A serine sits on a strand of ribose 5-phosphate isomerase B, just past a short loop, where both its side chain and its backbone are within a partner's reach. That strand, with the loops and helices around it, is our site on this bacterial enzyme, and the partner is an 80-residue minibinder.

The target sequence: MKLTTIHLASDHAGYLLKRHVISFLQKEGYSIVDHGADSEQSVDYPDYAHKLAKNINEQTFGIAVCGSGIGISIALNRHSNVRAALCWNQTMATLSRQHNNANVCVLSGRFLSLTDAEKIVTAFLTSSFEGGRHQNRIDKINIK

The starting binder: QTPREFARAYGGEVEGVEFERRRDEETGRPLLLVYISFRTPDGDRAYAAYVAPVPTPAARRRVKREAREIAREMRELAAQ

The two are predicted to dock like this:
Amino acid sequence: MKLTTIHLASDHAGYLLKRHVISFLQKEGYSIVDHGADSEQSVDYPDYAHKLAKNINEQTFGIAVCGSGIGISIALNRHSNVRAALCWNQTMATLSRQHNNANVCVLSGRFLSLTDAEKIVTAFLTSSFEGGRHQNRIDKINIK
Amino acid sequence: QTPREFARAYGGEVEGVEFERRRDEETGRPLLLVYISFRTPDGDRAYAAYVAPVPTPAARRRVKREAREIAREMRELAAQ
């Protein structure tokens, strides 16, 4: 059993890629909660960012998808418990975990192939935070 | 998080229980991937997934029975 629960959300532009990622992660044995959207009908990405963010903690990771990934990333990062990283490739996903302790992987539903998305989420979920000097920097992110 | 802990945290109406036979890529040992799909009270779709070793047909039957018991327990909670 995988110990980490994966929470997912998308707007309409990220819907199809999100569904593919869910299917992929299920086959890898992850437990999943899909917070919508449930179709390609137009919706407002901040609503889904906020639903996702409420579920991010020490026991969970998030995956979020919109068209470019930019908007949903901005909305997610308004939450003090979230460190969302827009990951265009495996290297970005790995570094976001290793250096930034990212807890939400953001994908572009418009620009990523299905295979690249699989590689990105795998790198994100299997990479470990390095701690050390990186923790000191992370401690300064939230406005106090 | 055990399957029962996951179900308790996200609970709701069970939509199905599914199984997929697999082999461990490194050892070749037989595994059974279990899915319990359900809808949370908020309407979200949830999938409790776990992998269990099934070295014998009896072990496979036991894993399937346990998964169905978990789903039954979830259905009982949802009926409250």

Every structure and outcome here reflects how a prediction model sees the interface, and none comes from an experiment.

At the start, the binder's third strand runs alongside the target's strand, with the backbones of binder R45, Y47 and A49 hydrogen bonding to target D34, I32 and S31. The binder's first helix lays F6 and Y10 against the same sheet. We compare each variant with the incumbent, the best design so far.

## Variant 1: D44F

Binder D44, on the third strand, rests against target D34 and H35, hydrogen bonds to H35 and forms a salt bridge with target K51. With phenylalanine there, predicted affinity falls sharply, and the binder cannot be placed reliably. The likely reason is that a bulky, uncharged ring can supply neither polar interaction.

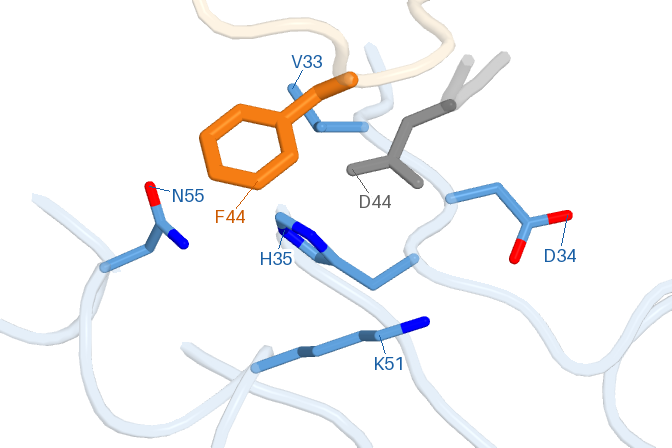
D44F near target V33, D34, H35, K51 and N55, with the old side chain in gray, the new one in orange and target residues in blue. Each close-up shows one of several predicted models, with close polar atoms joined by dashes; the text counts only contacts that most of the models share.

## Variant 2: Y47S+V51L

Further along that strand, binder Y47 lies against target Q26 and I32, while V51 only grazes target G29. The pair ranks worse and yields no trustworthy pose. Serine may be too small to replace the ring's packing, but either mutation could be responsible.

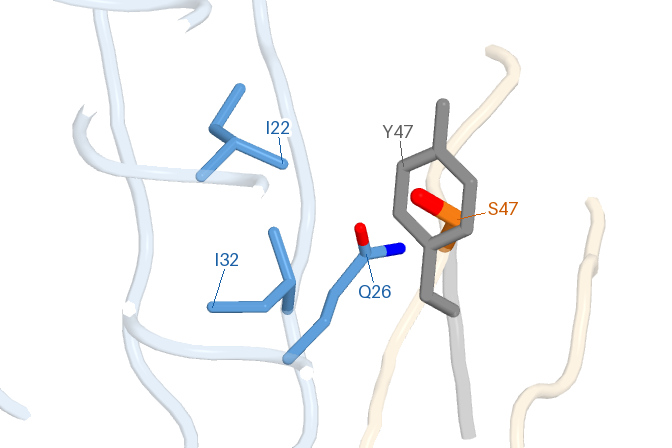
Y47S, superimposed on the earlier design's pose, with target I22, Q26 and I32.

## Variant 3: Y10F+A49S

Binder Y10 contacts target T5, H7 and V33 and hydrogen bonds to H7; binder A49 sits against target G29. This variant scores below the incumbent, and its placement is uncertain. Phenylalanine lacks the hydroxyl for the H7 bond, a plausible cost that we cannot separate from the serine's effect.

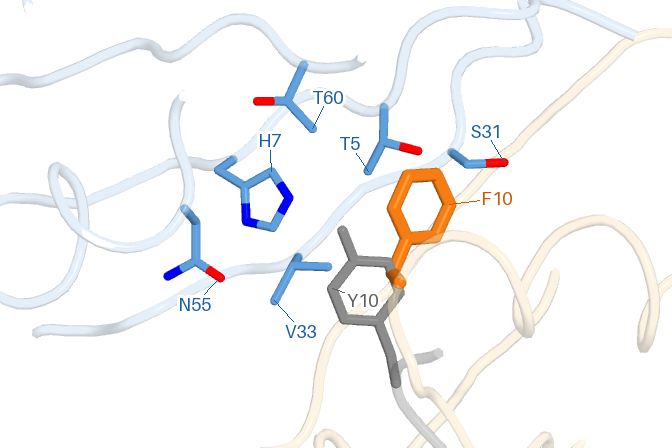
Y10F, overlaid on the earlier design's pose, with target residues including T5, H7 and V33.

## Variant 4: Y10F+D44L

These mutations replace the binder's hydrogen bonding partners for target H7 and H35, and D44 also carries the salt bridge. Predicted affinity is much lower, with no dependable arrangement of the two chains. Leucine, like phenylalanine, removes the charge at position 44, which may matter, although Y10F could share the blame.

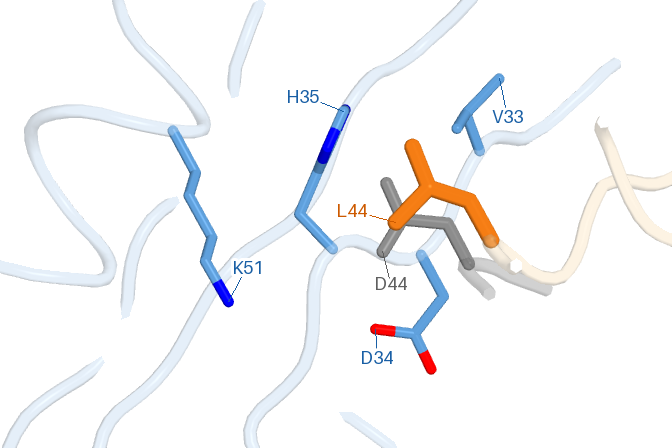
D44L beside target V33, D34, H35 and K51.

## Variant 5: E25K+A49S

Binder E25 lies in a loop with no lasting target contact, and A49 offers its methyl group to target G29. The modelled interface improves, and this becomes the incumbent.

K25 forms a salt bridge with target E28. S49 keeps the backbone bond to target S31 and adds a hydrogen bond to the backbone of target Y30. Either new interaction could help, and neither mutation is tested alone.

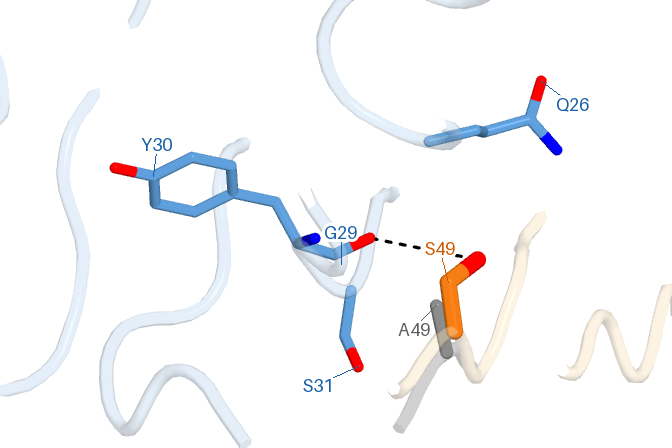
A49S among target Q26, G29, Y30 and S31.

## Variant 6: F6Y+R45K

Binder F6 covers target T5, S31 and V33, while R45 pairs backbone to backbone with target D34. The combination ranks far worse, leaving no reliable pose to inspect. Lysine can make the same backbone bond as arginine, so suspicion leans toward the tyrosine, but this variant cannot settle it.

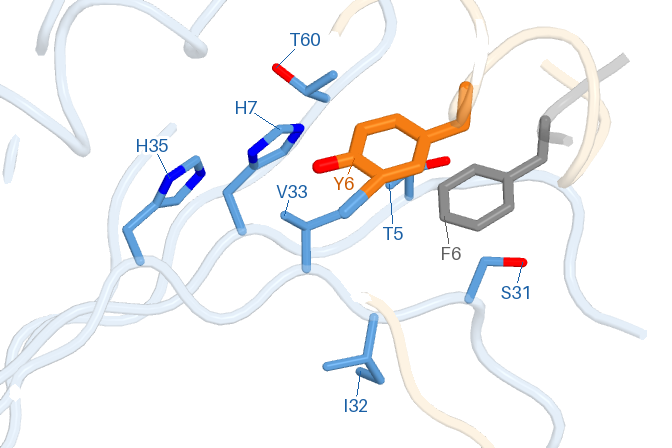
F6Y with nearby target residues, including T5, S31 and V33.

## Variant 7: V51K

Binder V51, on the third strand, makes only glancing contact with target G29. Predicted affinity rises with lysine, and we carry the mutation forward. The longer side chain lies against target E28 and G29, and binder P3 gains contact with target L3. Extra reach and a positive charge near E28 probably help, though no salt bridge appears from this lysine.

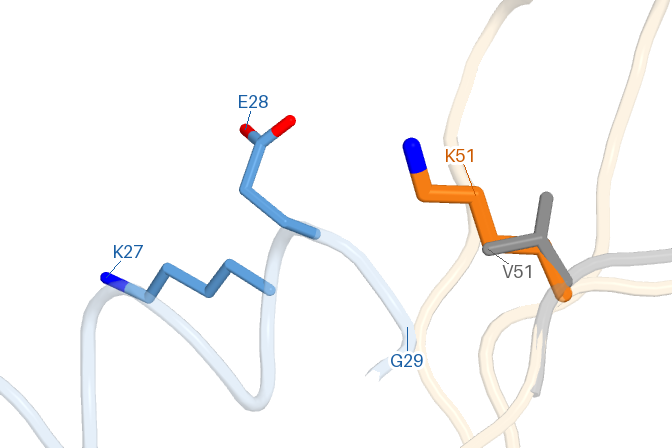
V51K next to target K27, E28 and G29.

## Variant 8: F6Y

Here the only change is a hydroxyl on the binder ring that covers target T5, S31 and V33. The modelled interface deteriorates badly, and the binder has no well-defined position. So F6Y is damaging without R45K. Perhaps this snug spot offers the hydroxyl neither room nor a suitably placed partner.

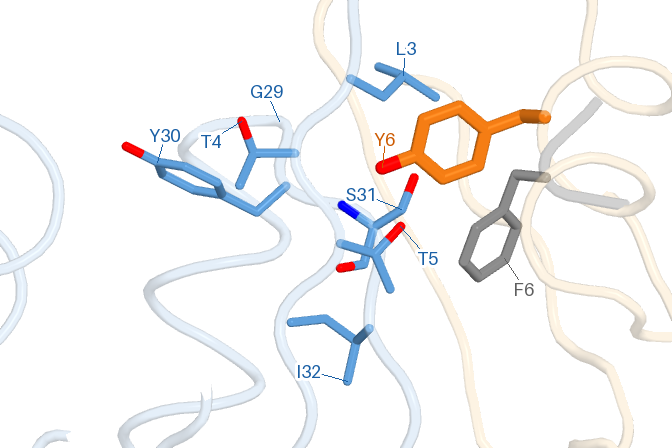
F6Y, mapped onto the earlier design's pose, with target residues including L3, T5 and S31.

## Variant 9: S49I

In the incumbent, binder S49 touches target Q26 and bonds through its backbone to target S31. With isoleucine, predicted affinity is much higher, giving us a new incumbent.

I49 keeps the backbone bond and nestles against target Q26, G29, Y30 and S31. Binder Y35 and Y47 give up their packing on Q26, as does binder K51 on G29. A branched hydrophobic residue suits a strand, and this one seems to fill the space beside the target's loop well enough to outweigh those losses.

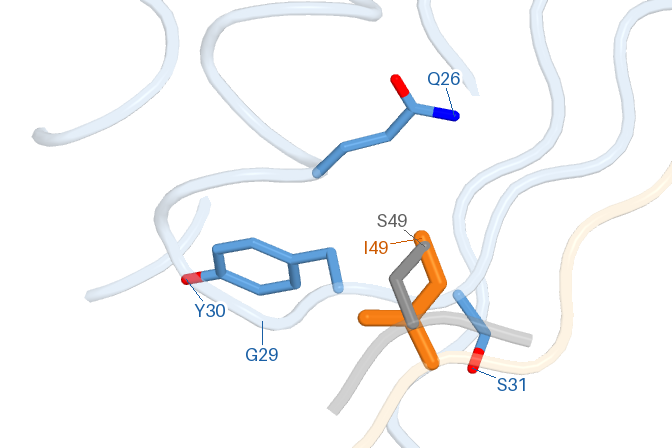
S49I with target Q26, G29, Y30 and S31.

## Variant 10: Y10F+I49S

Binder Y10 now hydrogen bonds to target H7 and leans on H7 and V33, while I49 spans target Q26 and G29 through S31. Changing both scores far below the incumbent.

F10 contacts target T5, H7 and V33 but makes no hydrogen bond, and S49 retains only its backbone bond. Binder Y35 and Y47 return to Q26, while Q1 and P3 lose contacts at the target's N-terminus. Undoing the isoleucine could explain much of the drop; the share due to Y10F is unknown.

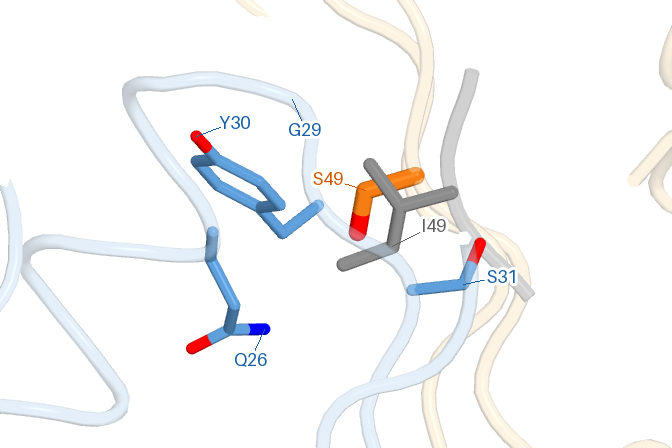
I49S alongside target Q26, G29, Y30 and S31.

## Variant 11: A52I

Binder A52, also on the third strand, just brushes target M1. Predicted affinity falls steeply with isoleucine. I52 finds no consistent target contact, and although binder K51 regains target G29, P3 comes away from target M1 and L3, and F6 from L3. The added bulk may act indirectly, shifting how the binder's helix meets the target.

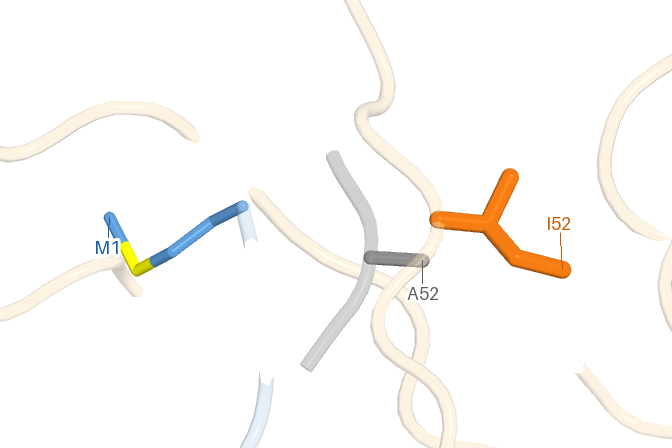
A52I and target M1.

## Variant 12: Y10E

Glutamate replaces the binder tyrosine that bonds to target H7 and rests on H7 and V33. The result ranks far worse. E10 hardly reaches either residue, and binder P3 loses target M1, though Y35 recovers target Q26. A flexible carboxylate apparently cannot substitute for a ring that both covers the surface and positions a hydroxyl.

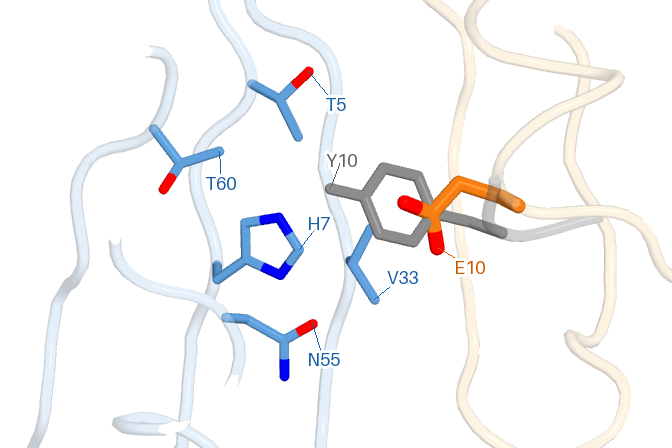
Y10E amid target T5, H7, V33, N55 and T60.

## Variant 13: Y35Q

Binder Y35, on the second strand, has only marginal contact with target Q26 in the incumbent. The glutamine variant scores above it and takes its place. Q35 touches Q26 just as lightly, and binder Q1 loses its hydrogen bond to target T5, so the contacts do not explain the gain.

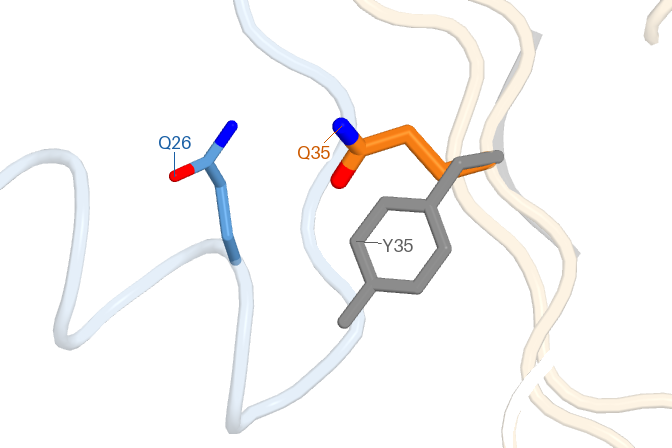
Y35Q and target Q26.

## Variant 14: Y47I

Binder Y47 both packs against target I32 and pairs with its backbone. With isoleucine, predicted affinity is lower. The backbone bond survives but the packing goes, while binder Q35 gains a hydrogen bond to target Q26 and A46 meets target V33. The ring probably provides coverage that a shorter side chain cannot, which would also fit the variant containing Y47S.

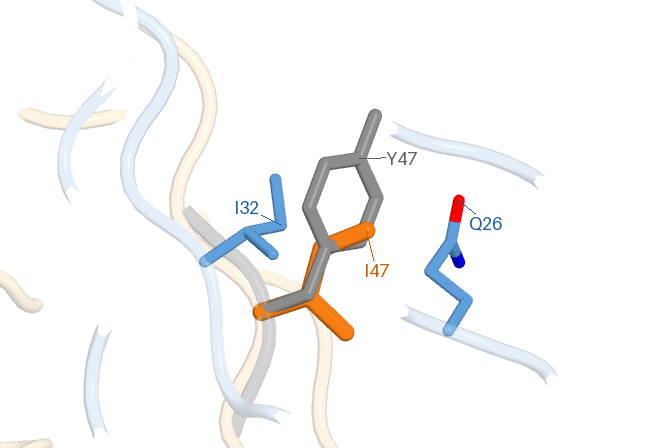
Y47I near target Q26 and I32.

## Variant 15: I49S

This time serine alone replaces the binder isoleucine that contacts target Q26, G29, Y30 and S31. The modelled interface deteriorates markedly.

S49 touches G29 and hydrogen bonds to the Y30 backbone and to S31. Binder Q1 and Y10 pick up target T5, and Y47 picks up Q26, but P3, F6 and Y50 lose contacts at the target's N-terminus. This mirrors S49I and suggests that filling the space matters more here than an extra hydrogen bond.

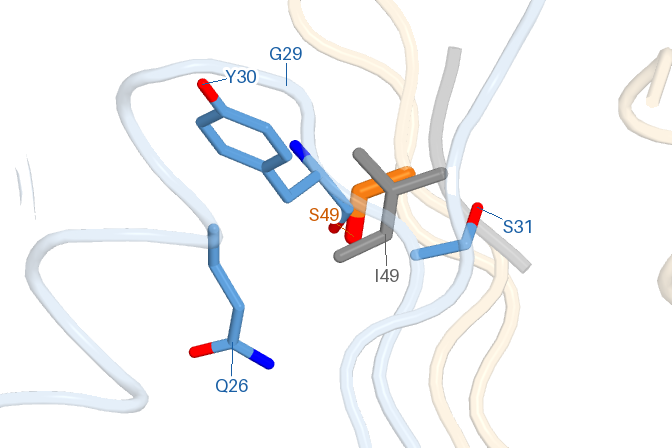
I49S shown with target Q26, G29, Y30 and S31.

## Variant 16: K51E

Binder K51 now only skims target M1, K27, E28 and G29. Reversing its charge ranks worse, so the lysine stays. E51 holds no stable contact, although binder Q1 and Y10 gain contacts with target T5, and R22 with target K27. Repulsion from target E28 is a reasonable explanation, since charges can interact without close packing.

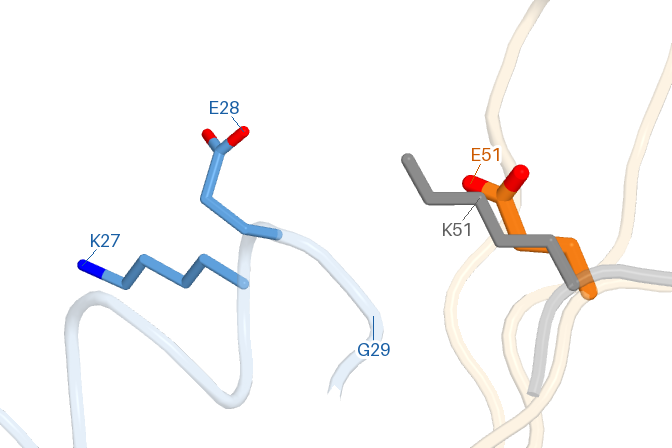
K51E on the binder, beside target K27, E28 and G29.

## What this target wants

The best design overall is variant 13, which ranks far better than the start and has a confidently predicted interface. Relative to the start it carries E25K+Y35Q+A49I+V51K, with position 49 reached by way of serine.

Its sequence: QTPREFARAYGGEVEGVEFERRRDKETGRPLLLVQISFRTPDGDRAYAIYKAPVPTPAARRRVKREAREIAREMRELAAQ

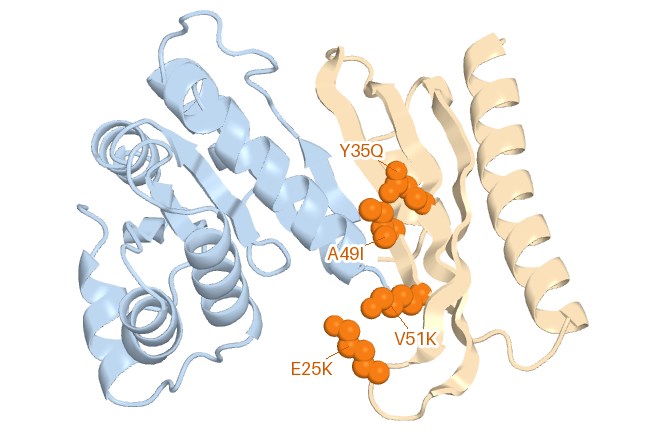
The whole final complex, with the target in pale blue, the binder in pale orange and side chains that differ from the start as orange spheres.

The predictions favor a binder strand hydrogen bonded along target S31, I32 and D34, with side chains matched to each neighborhood. The clearest preference is isoleucine over serine at binder position 49, against target Q26 and G29 through S31. Tyrosine suits position 47, over target I32, and aspartate suits position 44, where it meets target H35 and K51.

On the binder's helix, they favor phenylalanine at position 6 and tyrosine at position 10, bonded to target H7. Packing by binder P3, F6 and Y50 around target M1 and L3 accompanies the best design. At the edge, lysine is preferred at binder position 51, near target E28. Lysine at 25 may help too, though it is never isolated, and glutamine outranks tyrosine at 35 for no evident reason.

The changes to avoid in the binder, by these predictions, are a hydrophobic residue at 44, an added hydroxyl at 6, glutamate at 10 or 51, smaller side chains at 47 or 49, and the bulk of isoleucine at 52.